# Editing a minibinder against the ferric uptake regulator

The target is the ferric uptake regulator from Brachyspira.

Target sequence: MNNTRNTIQKQVILNAVRELKNHPTSEEVYNYIKPNFPSISLGTVYRNLNLLSENNEIQKISIIDDAVRFDHITGEHYHFQCDKCKKLIDINLPYNKDLDEAVSKKYNVEIDKHDIVFIGICKSCKSE

Starting binder: QPEYERTPEYQALNLRLYQVAYSAADDLDKAERQFKAIIKEADKAGWPKIKRIAGQYLRIVQAQ

In silico complex, binder last:
């Protein structure tokens, strides 16, 4: 009973991230669900988003001095953030394992993964 | 967003989907019947997103 409730709540939240597709924050996911799911809490949404990220069902995007965002695309890829409009764009470059190996060798650490966020001006803002 | 997703009929079925999902654990047999009904209505209406999502919830309920 409780396991079924938790599994359905997780799936509802996962579906919301997949439908939004705009790299939502936990608050944005919550606002999307809340009108049809009035008893859901921001805490429940946040915990499930972290669980889904830990299980590799979504990707957690952490940018220094910005809110955490969630990406429905889980394949190895990078992101670009526009400094002007703050929009995130998916960058379909293959995961560069050579960076992991170089860091591991030079610093004697074990690398689980890395992320890259390119910062600049997007196409739309550049043409303004 | 397809235009039909803004209709009152779509929004009503989508709300019903969320309501059944919220209370599904309280009565699994009832939830199974309700998800099956939603899938049938969504299929008849040509609303693949509701049909797909209701199918996901149905499988969770049936796995218990």
């Amino acid at each position: 009973m409780n396991n079924t409730r938790n599994t359905i709540q997780k799936q509802v939240i996962l579906n919301a991230v997949r439908e939004l597709k705009n790299h939502p924050t936990s608050e944005e996911v919550y606002n999307y669900i809340k009108p049809n799911f009035p008893s859901i809490s921001l805490g429940t949404v946040y915990r499930n988003l972290n669980l889904l990220s830990e299980n590799n069902e979504i990707q957690k995007i952490s940018i220094i001095d910005d809110a955490v965002r969630f990406d429905h695309i889980t394949g190895e890829h990078y992101h670009f953030q526009c400094d002007k409009c703050k929009k995130l764009i998916d960058i379909n470059l293959p995961y560069n394992k050579d960076l992991d190996e170089a860091v591991s060798k030079k610093y004697n650490v074990e690398i689980d993964k890395h992320d890259i966020v390119f910062i600049g001006i997007c196409k739309s803002c550049k043409s303004e | 967003q397809p235009e039909y997703e803004r209709t009152p009929e779509y929004q009503a079925l989508n709300l019903r989907l969320y309501q059944v999902a919220y209370s599904a654990a309280d009565d699994l047999d009832k939830a199974e019947r309700q998800f099956k009904a939603i899938i049938k209505e969504a299929d008849k209406a040509g609303w693949p997103k509701i049909k797909r999502i209701a199918g996901q919830y149905l499988r969770i309920v049936q796995a218990q």

All structures and binding effects described here are computed predictions, not measurements.

## Trial 1: Y22I

As a variant of the starting design, Y22I is predicted to be a stronger binder. In binder helix 1, Y22 lies against target F37 and S39 and hydrogen-bonds to S39. Isoleucine keeps only the F37 contact, suggesting that a compact nonpolar side chain suits this aromatic neighbor well enough to offset the lost bond. Y22I is carried forward.

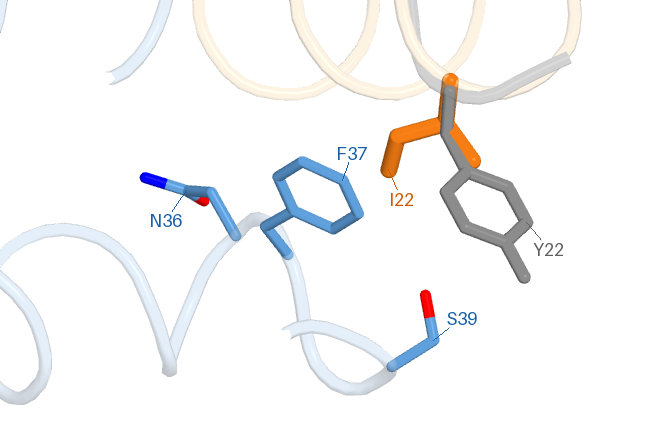
Y22I, with the old side chain in gray, the new one in orange, and target N36, F37 and S39 in blue. The close-ups each come from a single predicted structure, whose polar contacts are dashed; the description keeps to bonds found in a majority of the models.

## Trial 2: A25W

A25W in the binder is expected to lower affinity sharply. A25, in helix 1, rests against target R5; with tryptophan, no reliable bound arrangement emerges. The large ring probably does not fit, and alanine stays.

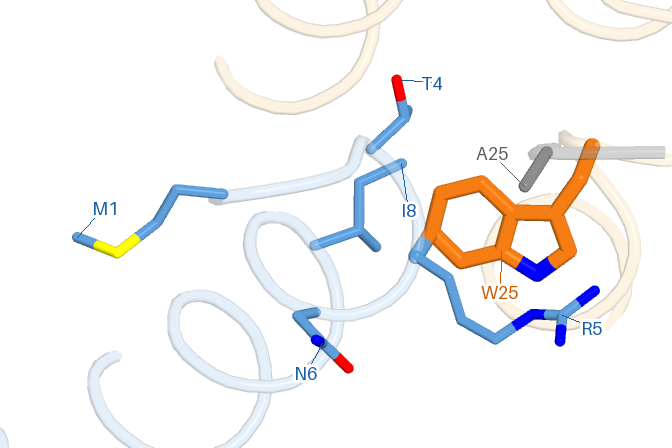
A25W with target M1, T4, R5, N6 and I8.

## Trial 3: A21G

Predicted affinity following A21G turns out much lower. Both residues only graze target I8 from helix 1, but elsewhere binder Y57 loses its hydrogen bond to target N15, and binder I60 its contact with target Q11. Flexible glycine may weaken the helix and shift the interface. The edit is dropped.

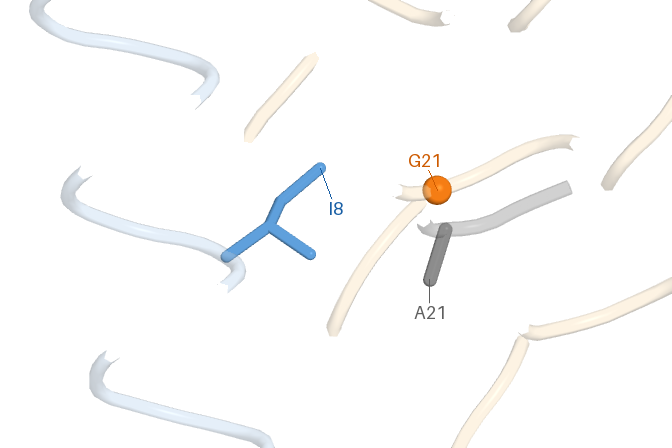
A21G with target I8.

## Trial 4: A25Y

Carrying A25Y, the binder is greatly impaired in modelled binding relative to the best design so far. Where alanine meets only target R5, tyrosine also reaches T4 and hydrogen-bonds to the backbone of T4, R5 and N6. However, binder D26 loses its salt bridge to target R5, and binder I53 leaves target N15. Bulk here seems to displace other interactions, so A25 remains.

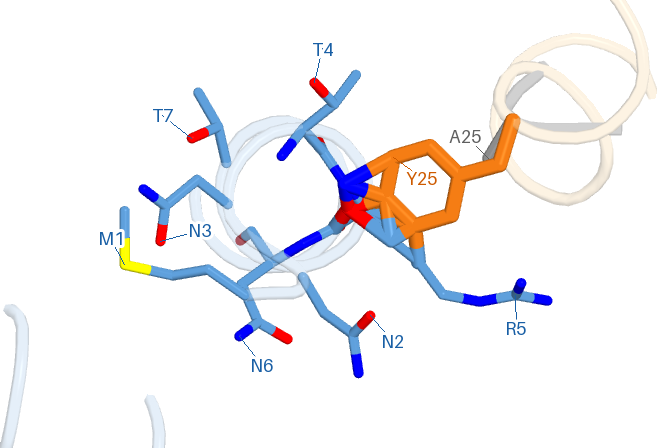
A25Y with target residues M1 through T7.

## Trial 5: I22L/I53S/I60F

The I22L/I53S/I60F variant is computed to bind less strongly than the best design so far. L22 keeps the contact with target F37. In helix 3, F60 meets target T7, I8 and Q11 as isoleucine does, while S53 trades packing against target N15 for hydrogen bonds to N15 and E19.

Binder A24 and Y57 gain packing with target I8 and N15, respectively, but binder Q56 loses its packing with target Q11 and its bond to N15. No single edit can be blamed, and none is kept.

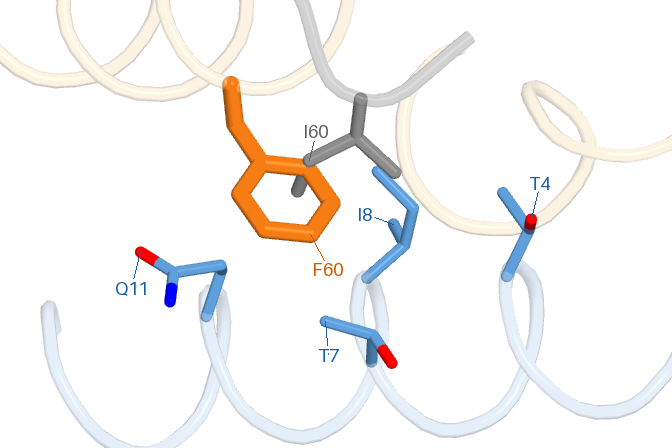
I60F with target T4, T7, I8 and Q11.

## Trial 6: Y4S

As a variant of the best design so far, Y4S is predicted to be about equally effective. Neither residue at this binder loop position makes lasting contact with the target, which plausibly explains the tolerance. Y4 is retained.

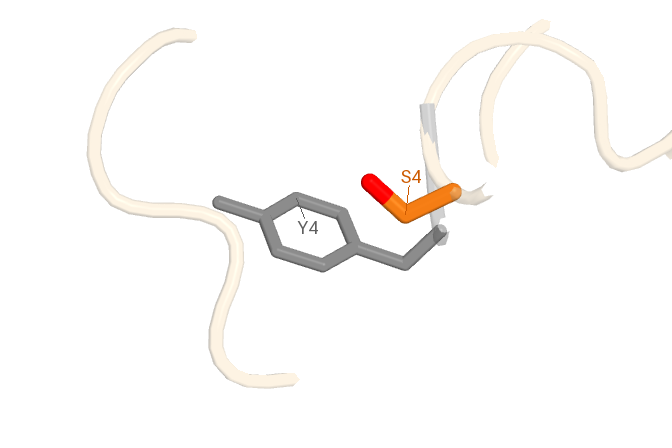
Y4S, with no target residue near enough to show.

## Trial 7: K49F

K49F in the binder is expected to reduce affinity greatly. K49, in helix 3, only brushes target E19. Phenylalanine makes fuller contact with it, while binder Q56 loses its packing against target Q11. A neutral ring is probably a poor substitute for a positive charge beside glutamate. Lysine stays.

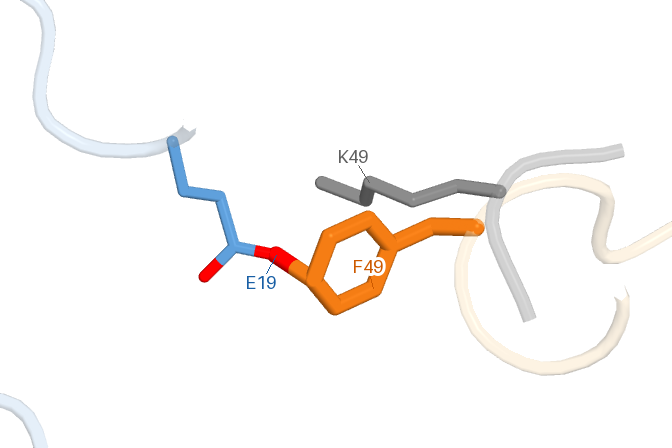
K49F with target E19.

## Trial 8: A25Q/Q56K/Y57W

Computed affinity following A25Q/Q56K/Y57W turns out far lower. Before the edits, A25 meets target R5, Q56 hydrogen-bonds to target Q11 and N15, and Y57 lies against target Q11 and V12 while bonding to N15. Afterward, the binder cannot be placed with confidence. Crowding in helix 1 or disrupted bonds from helix 3 could be responsible, but these effects cannot be separated. The set is discarded.

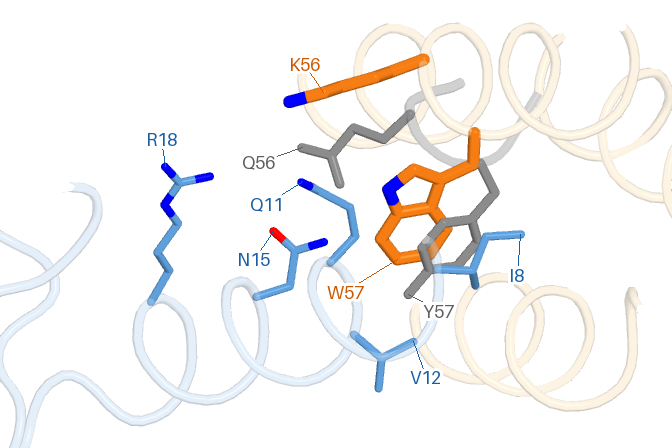
Q56K/Y57W with target I8, Q11, V12, N15 and R18.

## Trial 9: N14F

Carrying N14F, the binder is severely impaired in predicted binding. N14, in helix 1, has no persistent target contact, and phenylalanine only skims target N36. The contacts do not explain so large a loss. N14 is kept.

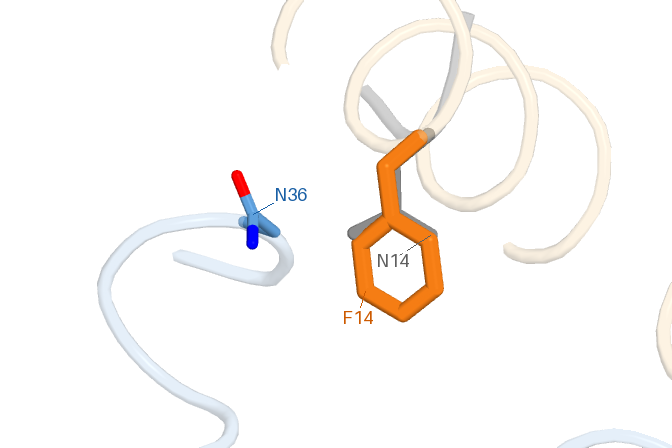
N14F with target N36.

## Trial 10: A21W

The A21W variant is modelled to bind far less strongly than the best design so far. Alanine sits just within reach of target I8, whereas tryptophan yields no dependable complex. Together with A21G, this suggests that the position needs a residue that is both small and helix-favoring. Alanine remains.

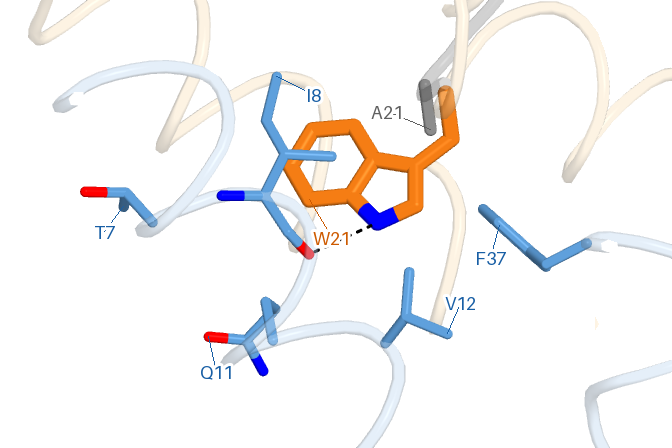
A21W with target T7, I8, Q11, V12 and F37.

## Trial 11: I53F

As a variant of the best design so far, I53F is predicted to be a stronger binder. Isoleucine in helix 3 contacts target N15, while phenylalanine spans both N15 and E19. Binder K49 and R52 gain salt bridges to target E19, and binder Y18 recovers a contact with target F37 seen in the starting design. The broad ring may seat the helix so that the charges pair more readily. I53F is carried forward.

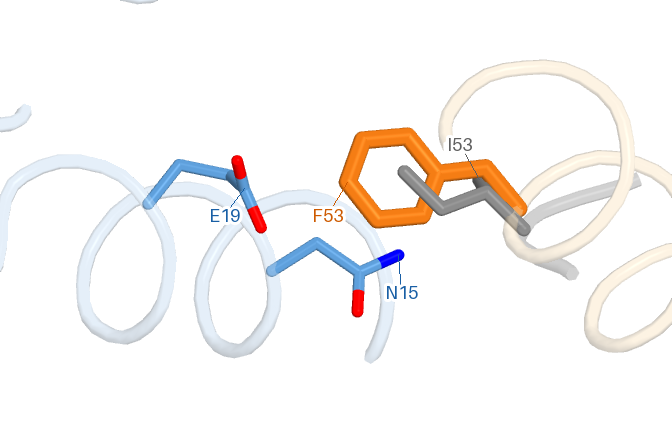
I53F with target N15 and E19.

## Trial 12: I60N

I60N in the binder is expected to lower affinity steeply. From helix 3, I60 covers target T7, I8 and Q11, but asparagine retains only T7. A polar amide is probably a poor partner for the nonpolar side chain of target I8. The edit is dropped.

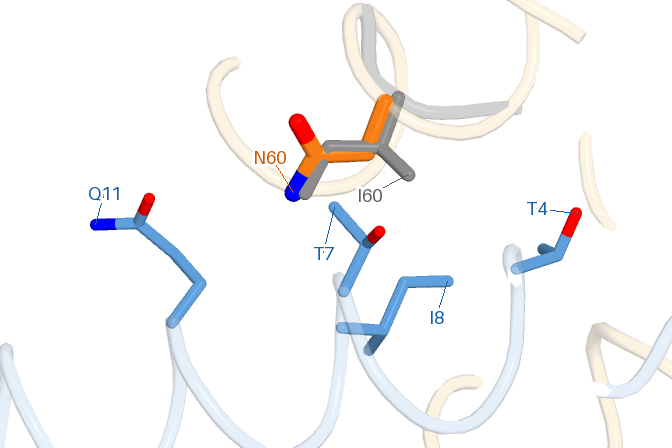
I60N with target T4, T7, I8 and Q11.

## Trial 13: I60A

Predicted affinity following I60A also turns out much lower. Isoleucine's close packing gives way to glancing contacts with target T4, T7 and I8, and a new contact between binder L28 and target T4 does not compensate. Position 60 appears to need size as well as nonpolar character, so isoleucine stays.

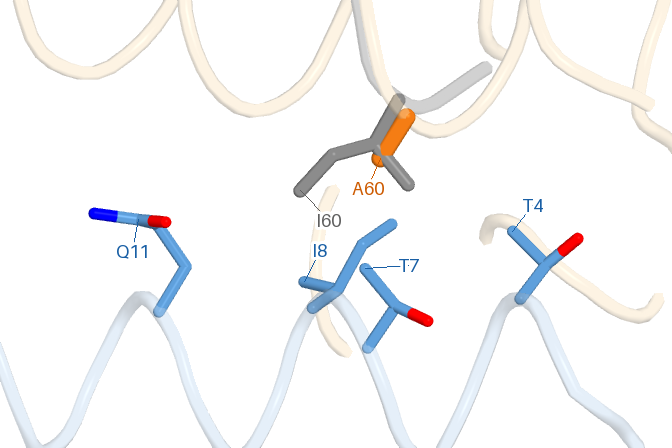
I60A with target T4, T7, I8 and Q11.

## Trial 14: Y18K/A21M/I60L

Carrying Y18K/A21M/I60L, the binder is greatly impaired in computed binding. Beforehand, Y18 lies against target V12, N36 and F37, A21 grazes target I8, and I60 covers target T7, I8 and Q11. The variant has no trustworthy bound structure. A charge beside nonpolar residues, added bulk at 21 or altered branching at 60 could each contribute. None of the edits is kept.

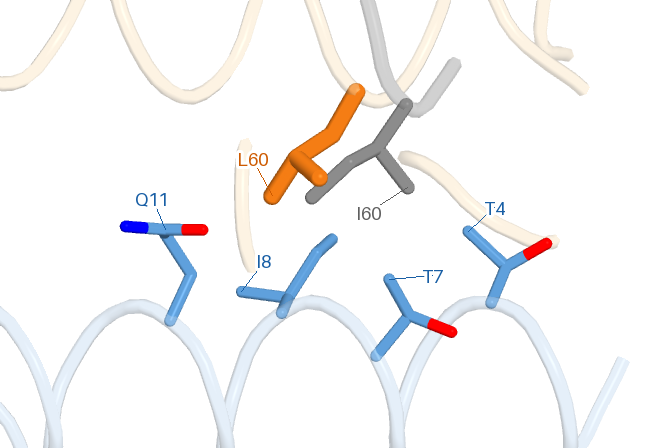
I60L with target T4, T7, I8 and Q11.

## Trial 15: R52K

The R52K variant is predicted to bind about as strongly as the best design so far. Lysine gives up arginine's salt bridge from helix 3 to target E19, while binder A25 gains contact with target M1. That bridge seems dispensable, perhaps because binder K49 also pairs with E19. R52 is retained.

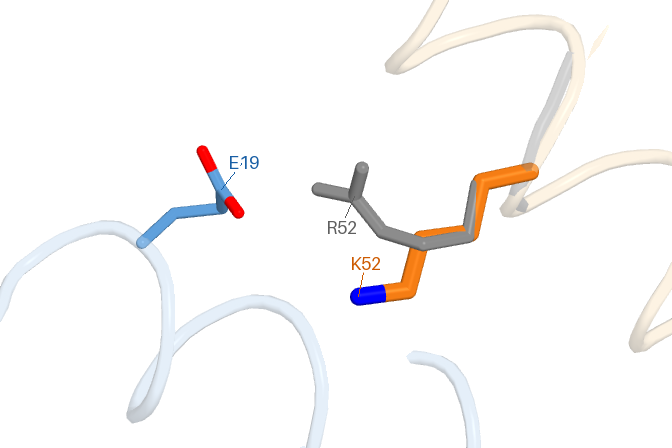
R52K with target E19.

## Trial 16: Y18W/I22E/K44E

As a variant of the best design so far, Y18W/I22E/K44E is predicted to be a stronger binder. W18 keeps tyrosine's contacts with target V12, N36 and F37 and extends to Y32 and I33, a largely nonpolar patch that plausibly suits the bigger ring. E22 still meets target F37 and now also reaches S39, forming hydrogen bonds that involve its backbone as well. Position 44, in helix 2, has no stable target contact before or after.

Elsewhere, binder L28 gains contact with target T4, binder L15 leaves target N36, and binder R52 loses its bridge to target E19. The helix 1 edits are the likelier contributors, but no variant isolates them. All three edits are carried forward.

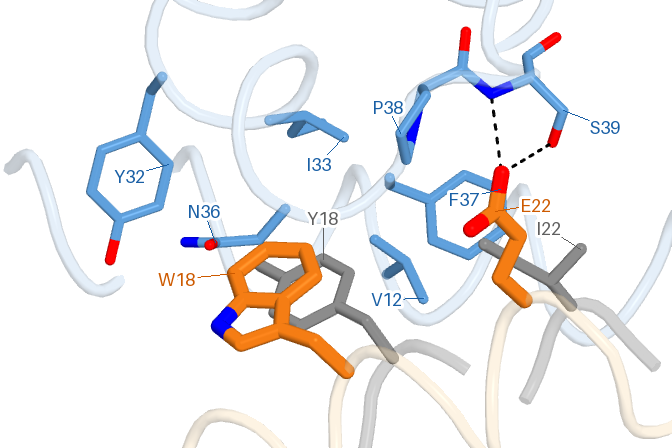
Y18W/I22E with target V12, Y32, I33 and N36 through S39.

## Trial 17: D26E/F53Q/Q56E

D26E/F53Q/Q56E in the binder is expected to leave affinity roughly intact. E26 loses aspartate's slight contact with target R5, and Q53 keeps target N15 but no longer reaches E19. E56 preserves glutamine's interactions with target Q11 and N15 and adds a salt bridge to target R18. Gains and losses may cancel, and the edits are not adopted.

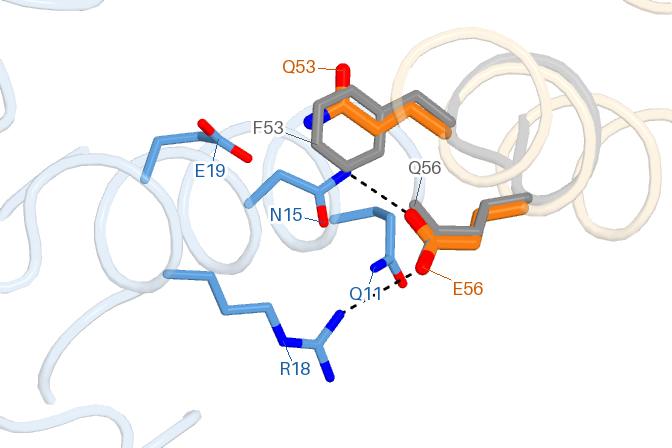
F53Q/Q56E with target Q11, N15, R18 and E19.

## The final design: Y18W/Y22E/K44E/I53F

The best design overall comes from trial 16. It is predicted to bind far better than the starting design, and its interface is modelled with confidence.

Final binder: QPEYERTPEYQALNLRLWQVAESAADDLDKAERQFKAIIKEADEAGWPKIKRFAGQYLRIVQAQ

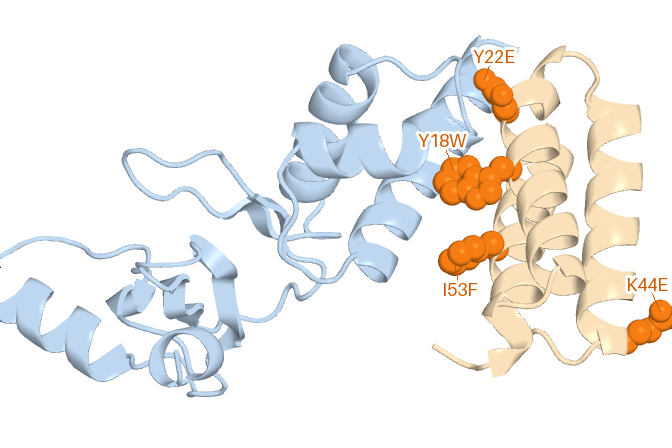
The final complex, with the target in pale blue, the binder in pale orange, and side chains that differ from the start as orange spheres.

## What this target wants from a binder

On binder helix 1, the predictions favor a large aromatic residue at 18, facing target V12, Y32, I33, N36 and F37. Position 22 lies against target F37: isoleucine improves on tyrosine, and glutamate, tested only alongside other edits, adds hydrogen bonds to target S39. Positions 21 and 25 do best as alanine.

On helix 3, they favor a positive charge at 49 for target E19 and phenylalanine at 53 across target N15 and E19, although glutamine is tolerated there in combination. The best designs keep a hydrogen-bonding glutamine or glutamate at 56 and tyrosine at 57, facing target Q11 and N15. Position 60 favors a sizeable nonpolar residue, isoleucine, against target T7, I8 and Q11.

The predictions argue against bulk at binder positions 21 and 25, glycine at 21, phenylalanine at 14 or 49, and a small or polar residue at 60. As A25Y suggests, new hydrogen bonds are of little use when the side chain that makes them displaces interactions elsewhere.